Interviewer: The target is an archaeal sterol-binding domain protein: MPRFFSDEWVEEYMKLLNESKEYEEAVKDWEGDFLFVVEPDEDLKEPLYVYLDLYHGKARKGFAVKDPSEISAAFEFRGKYSNWKKLIAGEIDPIKGMVTGKFKLKGSMAKVMRYARAAKILVEIAQKVETEFPG

The starting design is a 93-residue minibinder: SLEDEFQRKVEKFDEALNTSSDKDLVKLFGKIFKLFVKINGIDVNSEEFKFFFEVFVELFISLLRDTGRYSEEELKKIEKLVKKAMLKETGLL

Backbone model:
Amino acid sequence: MPRFFSDEWVEEYMKLLNESKEYEEAVKDWEGDFLFVVEPDEDLKEPLYVYLDLYHGKARKGFAVKDPSEISAAFEFRGKYSNWKKLIAGEIDPIKGMVTGKFKLKGSMAKVMRYARAAKILVEIAQKVETEFPG
Amino acid sequence: SLEDEFQRKVEKFDEALNTSSDKDLVKLFGKIFKLFVKINGIDVNSEEFKFFFEVFVELFISLLRDTGRYSEEELKKIEKLVKKAMLKETGLL
Repeated sequence: MPRFFSDEWVEEYMKLLNESKEYEEAVKDWEGDFLFVVEPDEDLKEPLYVYLDLYHGKARKGFAVKDPSEISAAFEFRGKYSNWKKLIAGEIDPIKGMVTGKFKLKGSMAKVMRYARAAKILVEIAQKVETEFPG
Repeated sequence: SLEDEFQRKVEKFDEALNTSSDKDLVKLFGKIFKLFVKINGIDVNSEEFKFFFEVFVELFISLLRDTGRYSEEELKKIEKLVKKAMLKETGLL
């Protein structure tokens, strides 16, 4: 069972995402890569980072990032570990998370919000990955 | 910056959700919507504005519903109030 946001986790996530016809249809014209950032809290001592190149309905490239200063992405989606666990559990909607400050987006929020259904699918795919959560 | 102000207001809104009056929540959310429109350069006469207006109304009502503080009848009344606040903040009312 891969650890949350490990390379093995990202590999399985990308496989499931790239198999999703629902995701592909929702974002067939999307261009924009992401850095996903998990900030430490009581249950997580070190931050976690994942890069995903999301392009025209597919994840073309993705990996766990050790040094985020070496990554430049169109969007950065950041939140505390406790909120990430709630997001993956389906307890926080990603769009609501941004308008309540539980998640901070660098990049065009309007662009992301036009694809709210795709944002939900991204979370639903994450729920399908058998995941070991640290802490 | 406008983005920093937006972030501060959404955090303030979250802190207020379970304790502040509906009137205060409506006022604050109207300002959040104004900032969103400004940051993204959305023309208030555009289809884009209409789209995000409805998105933000639905988000607000859903957030209030999640608190458990309001009946559906109260939410219908509050919905009218937040629509008015959002129009006022963007110069349409």

Where do they meet?

Designer: Three binder helices cover a hydrophobic patch around target Ile95, Val99, Met109, Ala110 and Met113, bordered by the target's positively charged Lys96 and Arg114. All structures and binding outcomes here are computational estimates, and none has been measured.

Interviewer: Call the best design so far the template. What happens with binder mutations Val10→Ser + Glu48→Tyr + Ser62→Gln?

Designer: Val10 rests on target Val99 and Thr100, Glu48 pairs with target Arg114, and Ser62 hydrogen-bonds to target Lys96. This variant is expected to be a far weaker binder, with no reliable placement. Losing hydrophobic contact or the salt bridge could explain that.

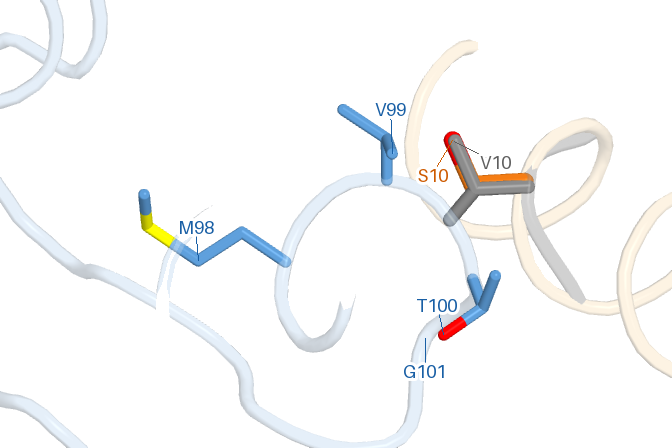
Val10→Ser on the template's pose near target Val99 and Thr100, with the old side chain gray, the new orange and target residues blue. Dashes in these pictures mark polar contacts in a single prediction; the description keeps to bonds found in a majority of the models.

Interviewer: And Phe13→Leu?

Designer: Phe13 only grazes target Val99. The mutation is predicted to stabilize the complex, so it joins the template. Leucine also grazes that valine, and binder Glu48 loses its salt bridge, so the contacts don't explain the gain.

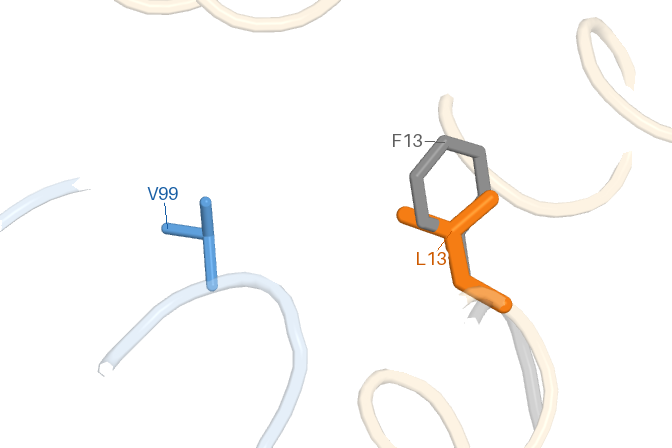
Phe13→Leu beside target Val99.

Interviewer: What about Val10→Asp + Phe51→Tyr?

Designer: Val10 contacts target Val99, Thr100 and Gly101, while Phe51 lies against target Arg114. The pair is predicted to destabilize the complex greatly, leaving no trustworthy pose. Burying aspartate's charge may be costly, though neither mutation appears alone.

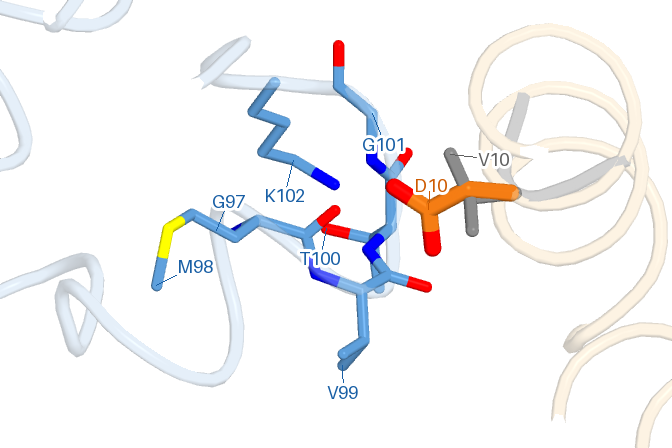
Val10→Asp on the template's pose near target Val99, Thr100 and Gly101.

Interviewer: How does Gln7→Glu + Asn40→Met + Glu48→Tyr fare?

Designer: Gln7 and Asn40 hydrogen-bond to the target backbone at Gly101 and Ala110 respectively, and Glu48 brushes target Arg114. A much weaker binder is expected, its placement uncertain. Removing both amides may sacrifice those hydrogen bonds.

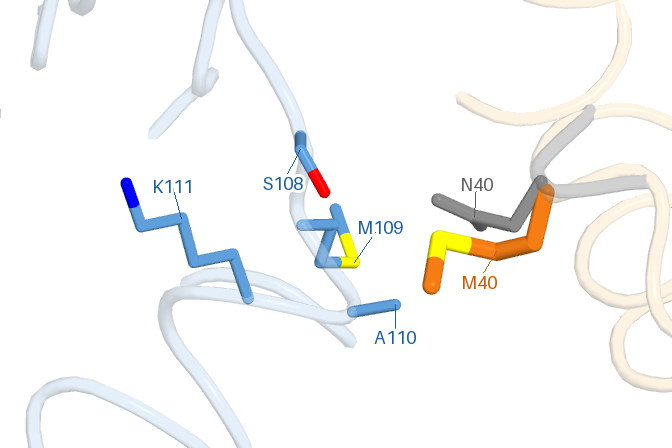
Asn40→Met on the template's pose near target Ala110.

Interviewer: And Gln7→Asp alone?

Designer: Besides its backbone bond, Gln7 touches target Lys104. The mutation is predicted to destabilize the complex severely. The binder docks differently, with Asp7 pairing with target Arg114. Shorter and lacking an amide donor, aspartate probably cannot replace glutamine.

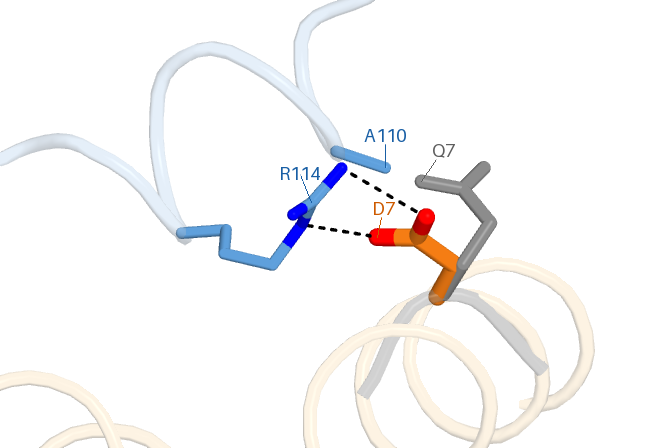
Gln7→Asp near target Ala110 and Arg114, with the template overlaid on the new pose.

Interviewer: What about Val10→Phe + Asp14→Gly + Phe51→Glu?

Designer: Val10 and Asp14 meet target Thr100, Asp14 also pairs with target Lys102, and Phe51 contacts target Arg114. This variant is expected to be a far stronger binder and becomes the template. The pose shifts: Phe10 reaches target Val99, Met109 and Met113, and binder Glu3 hydrogen-bonds to target Ser108 and the Met109 backbone. Gly14 and Glu51 make little contact. The new seating may fit better, but no single mutation can take credit.

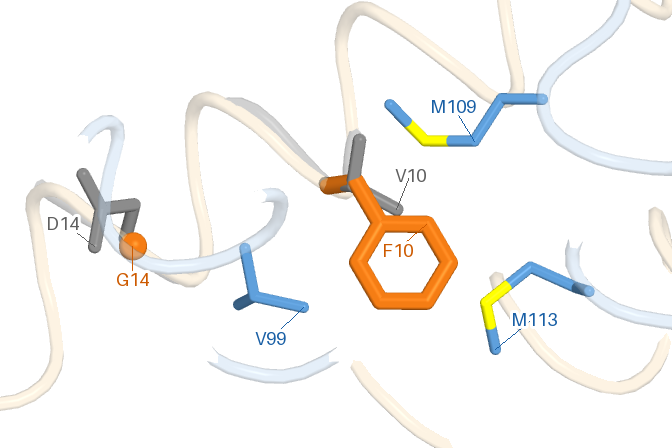
Val10→Phe + Asp14→Gly near target Val99, Met109 and Met113, with the previous template overlaid on the new pose.

Interviewer: What does Phe56→Ile do?

Designer: Phe56 leans on target Met113. Predicted stability is about unchanged, so the template stays. Isoleucine keeps that contact, suggesting a ring is unnecessary.

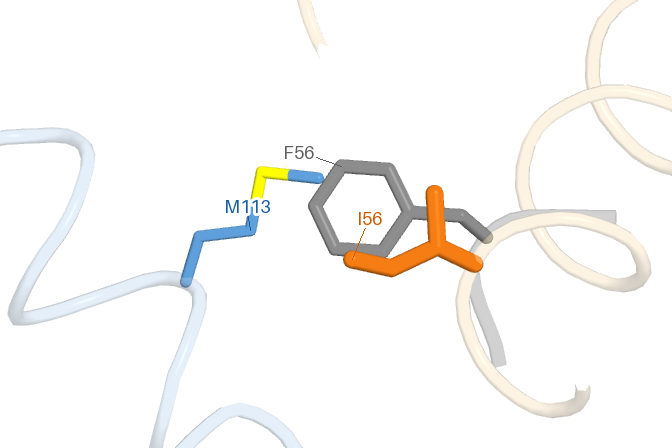
Phe56→Ile beside target Met113.

Interviewer: And Gln7→Val + Phe36→Leu + Asn40→Trp?

Designer: Gln7 now touches target Met109, Phe36 covers target Met113 and Arg114, and Asn40 makes a backbone hydrogen bond to that arginine. The set is predicted to destabilize the complex greatly. In a different pose, Val7 meets target Lys120, Trp40 meets target Lys96, and Leu36 has no consistent partner. Tryptophan may be too bulky for the template's arrangement.

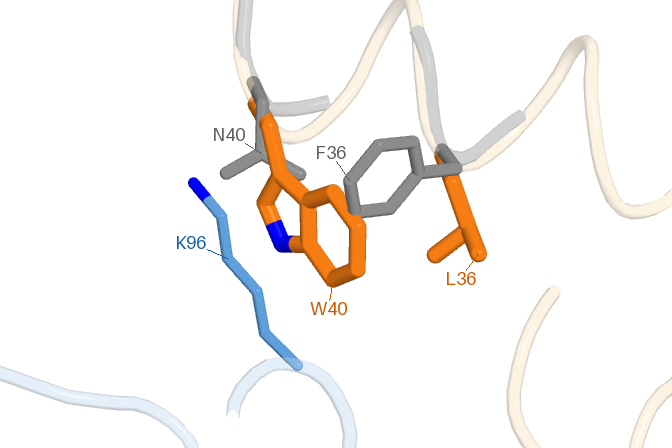
Asn40→Trp + Phe36→Leu and target Lys96, with the template overlaid on the new pose.

Interviewer: How about Phe10→Tyr + Phe36→Tyr + Phe56→Ala?

Designer: All three rings touch target Met113. The variant is expected to bind about as well and is not carried forward. Tyr10 retains only target Met109, Ala56 loses contact, and Tyr36 spans target Ala110, Met113 and Arg114. Either the lost contacts matter little or the mutations offset each other.

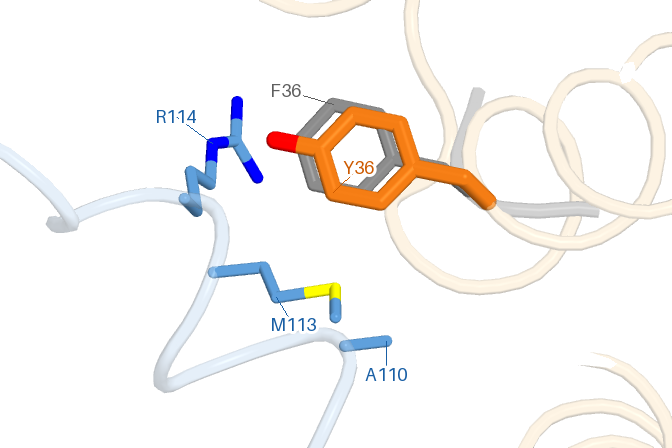
Phe36→Tyr near target Ala110, Met113 and Arg114.

Interviewer: And Ile39→Ser?

Designer: Ile39 sits against target Ala110. Predicted stability hardly moves, and the template stands. Serine only skims that alanine, so this contact seems dispensable.

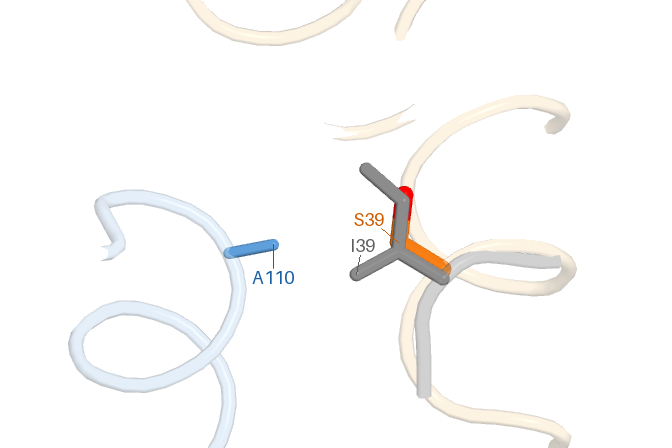
Ile39→Ser beside target Ala110.

Interviewer: What comes of Glu3→His + Leu13→Phe + Leu17→Phe?

Designer: Glu3 hydrogen-bonds to target Ser108 and the backbone of target Met109 and Ala110. Leu13 contacts target Val99, and Leu17 brushes target Thr100. A weaker binder is expected. Both phenylalanines keep similar contacts, while His3 holds the serine and touches target Lys111 but loses the backbone bonds, a plausible cause.

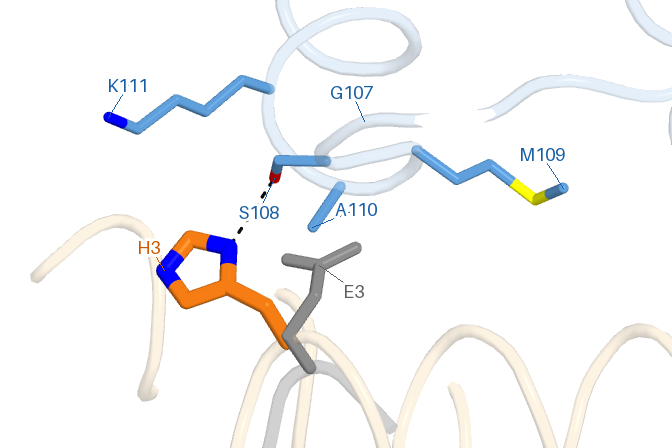
Glu3→His near target Ser108, Met109, Ala110 and Lys111.

Interviewer: And Glu3→Phe alone?

Designer: Replacing that same hydrogen-bonding glutamate is predicted to destabilize the complex. Phe3 merely grazes target Ser108 and Ala110, and binder Asn40 loses its bond to target Arg114. A carboxylate suits the exposed backbone NH groups at the start of a helix, which likely explains the preference here.

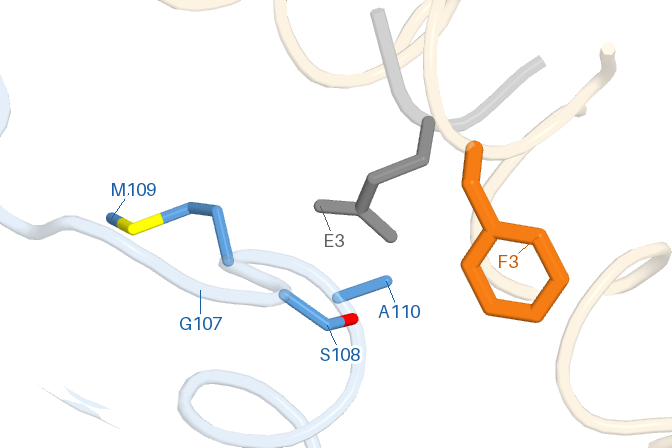
Glu3→Phe near target Ser108, Met109 and Ala110.

Interviewer: What about Phe36→Leu + Asn40→Tyr?

Designer: Both original residues contact target Arg114, and Phe36 also meets target Met113. This variant is expected to be a far weaker binder. Tyr40 adds a bond to the target's Lys111 backbone, but Leu36 leaves the arginine and binder Glu3 loses its backbone bonds. Those losses may outweigh the addition.

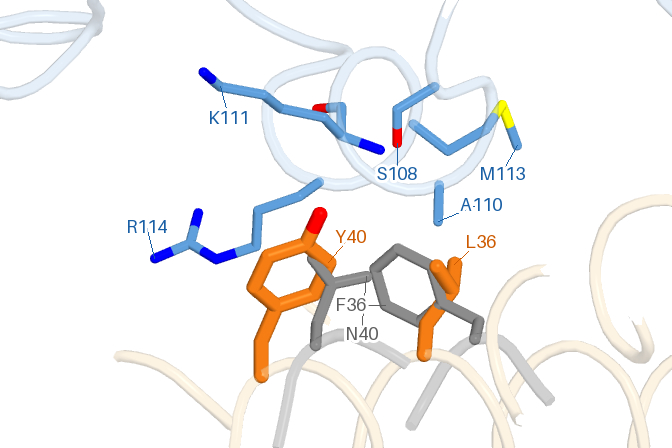
Asn40→Tyr + Phe36→Leu near target Ala110, Lys111, Met113 and Arg114.

Interviewer: How does Gln7→Met + Phe36→Val fare?

Designer: Gln7 lies on target Met109, and Phe36 on target Met113 and Arg114. The pair is predicted to destabilize the complex. Met7 keeps its partner, but Val36 scarcely reaches the target, and binder Glu3 again loses its backbone bonds. Valine is probably too small.

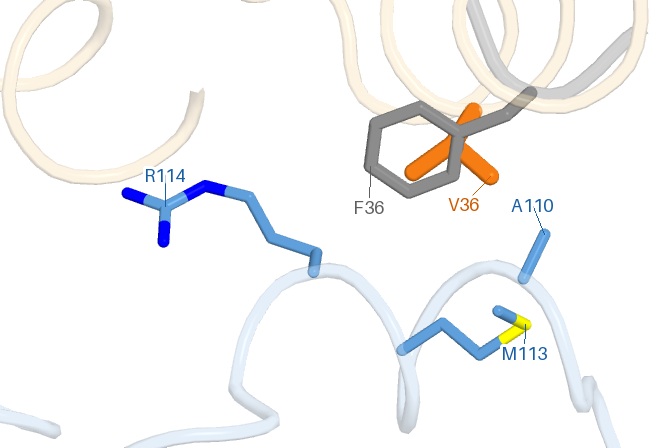
Phe36→Val near target Ala110, Met113 and Arg114.

Interviewer: And Phe10→Ala + Asn40→Glu?

Designer: Phe10 covers target Val99, Met109 and Met113, while Asn40 engages target Arg114. This variant is expected to be a stronger binder and becomes the template. Ala10 makes only faint contact, but Glu40 keeps the backbone bond and adds a salt bridge to the arginine. Charge pairing may drive the gain, though the mutations are not separated.

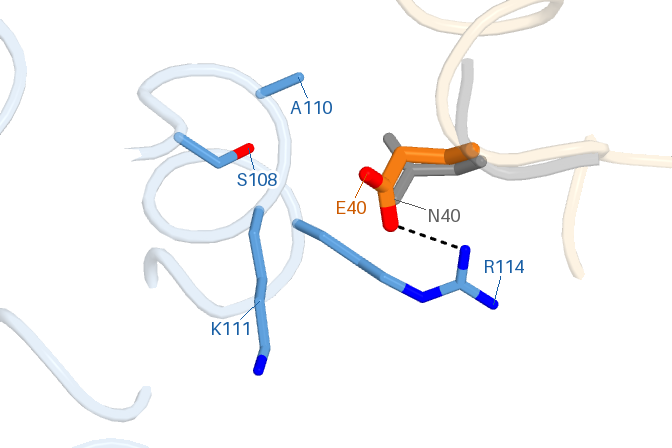
Asn40→Glu near target Ala110 and Arg114.

Interviewer: What about Asp22→Tyr + Phe53→Val + Phe56→Trp?

Designer: Only Phe56 has a consistent partner, target Met113. Predicted binding is about the same, so the template stays. Trp56 keeps that methionine contact while binder Phe36 loses it, and Tyr22 and Val53 remain off the interface. Position 56 again seems tolerant.

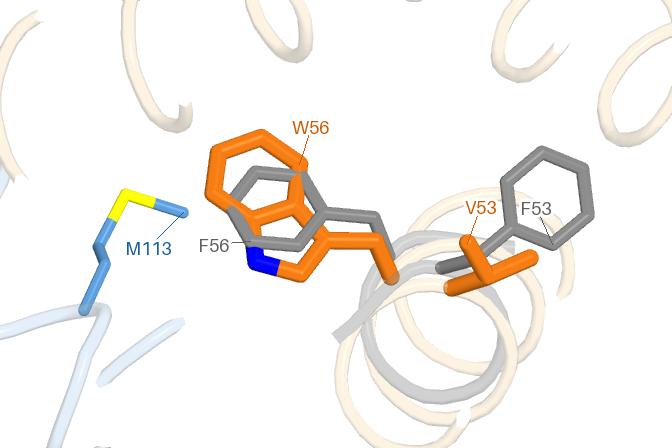
Phe56→Trp + Phe53→Val with target Met113.

Interviewer: Which design is best overall?

Designer: The one carrying Val10→Ala + Phe13→Leu + Asp14→Gly + Asn40→Glu + Phe51→Glu. It is expected to be a far stronger binder than the start, with a confidently modelled interface: SLEDEFQRKAEKLGEALNTSSDKDLVKLFGKIFKLFVKIEGIDVNSEEFKEFFEVFVELFISLLRDTGRYSEEELKKIEKLVKKAMLKETGLL

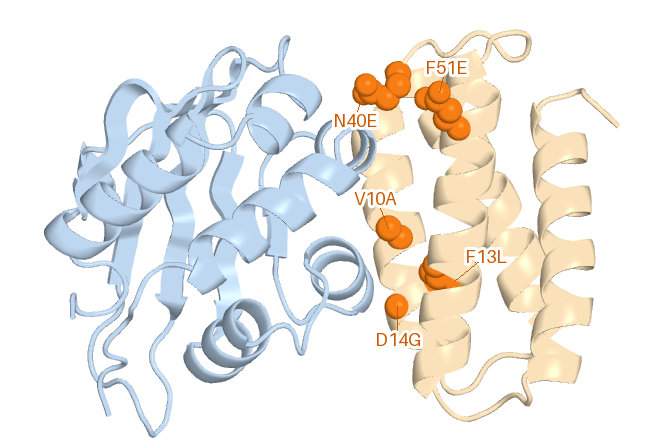
The final complex, with the target pale blue, the binder pale orange and side chains that differ from the start as orange spheres.

Interviewer: What does this target want from a binder?

Designer: The predictions favor a hydrophobic center with acidic edges. On the binder, that means glutamate at position 3 for target Ser108 and the adjoining backbone, glutamate at 40 for target Arg114, and an aromatic ring at 36 over target Ala110, Met113 and Arg114. Binder Glu48 and Asp66 pair with target Arg114 and Lys96 respectively, and Gln7 bonds to the target's Gly107 backbone. Binder Phe6, Leu13, Phe52, Leu59 and Leu63 supply nonpolar contact, though of these only position 13 is varied. Positions 39 and 56 look permissive, and position 10 needs no ring in the final pose.

The predictions disfavor replacing binder Glu3 or Gln7. From combined mutations only, they also argue against serine or aspartate at 10 in the starting pose, leucine or valine at 36, and large uncharged side chains at 40.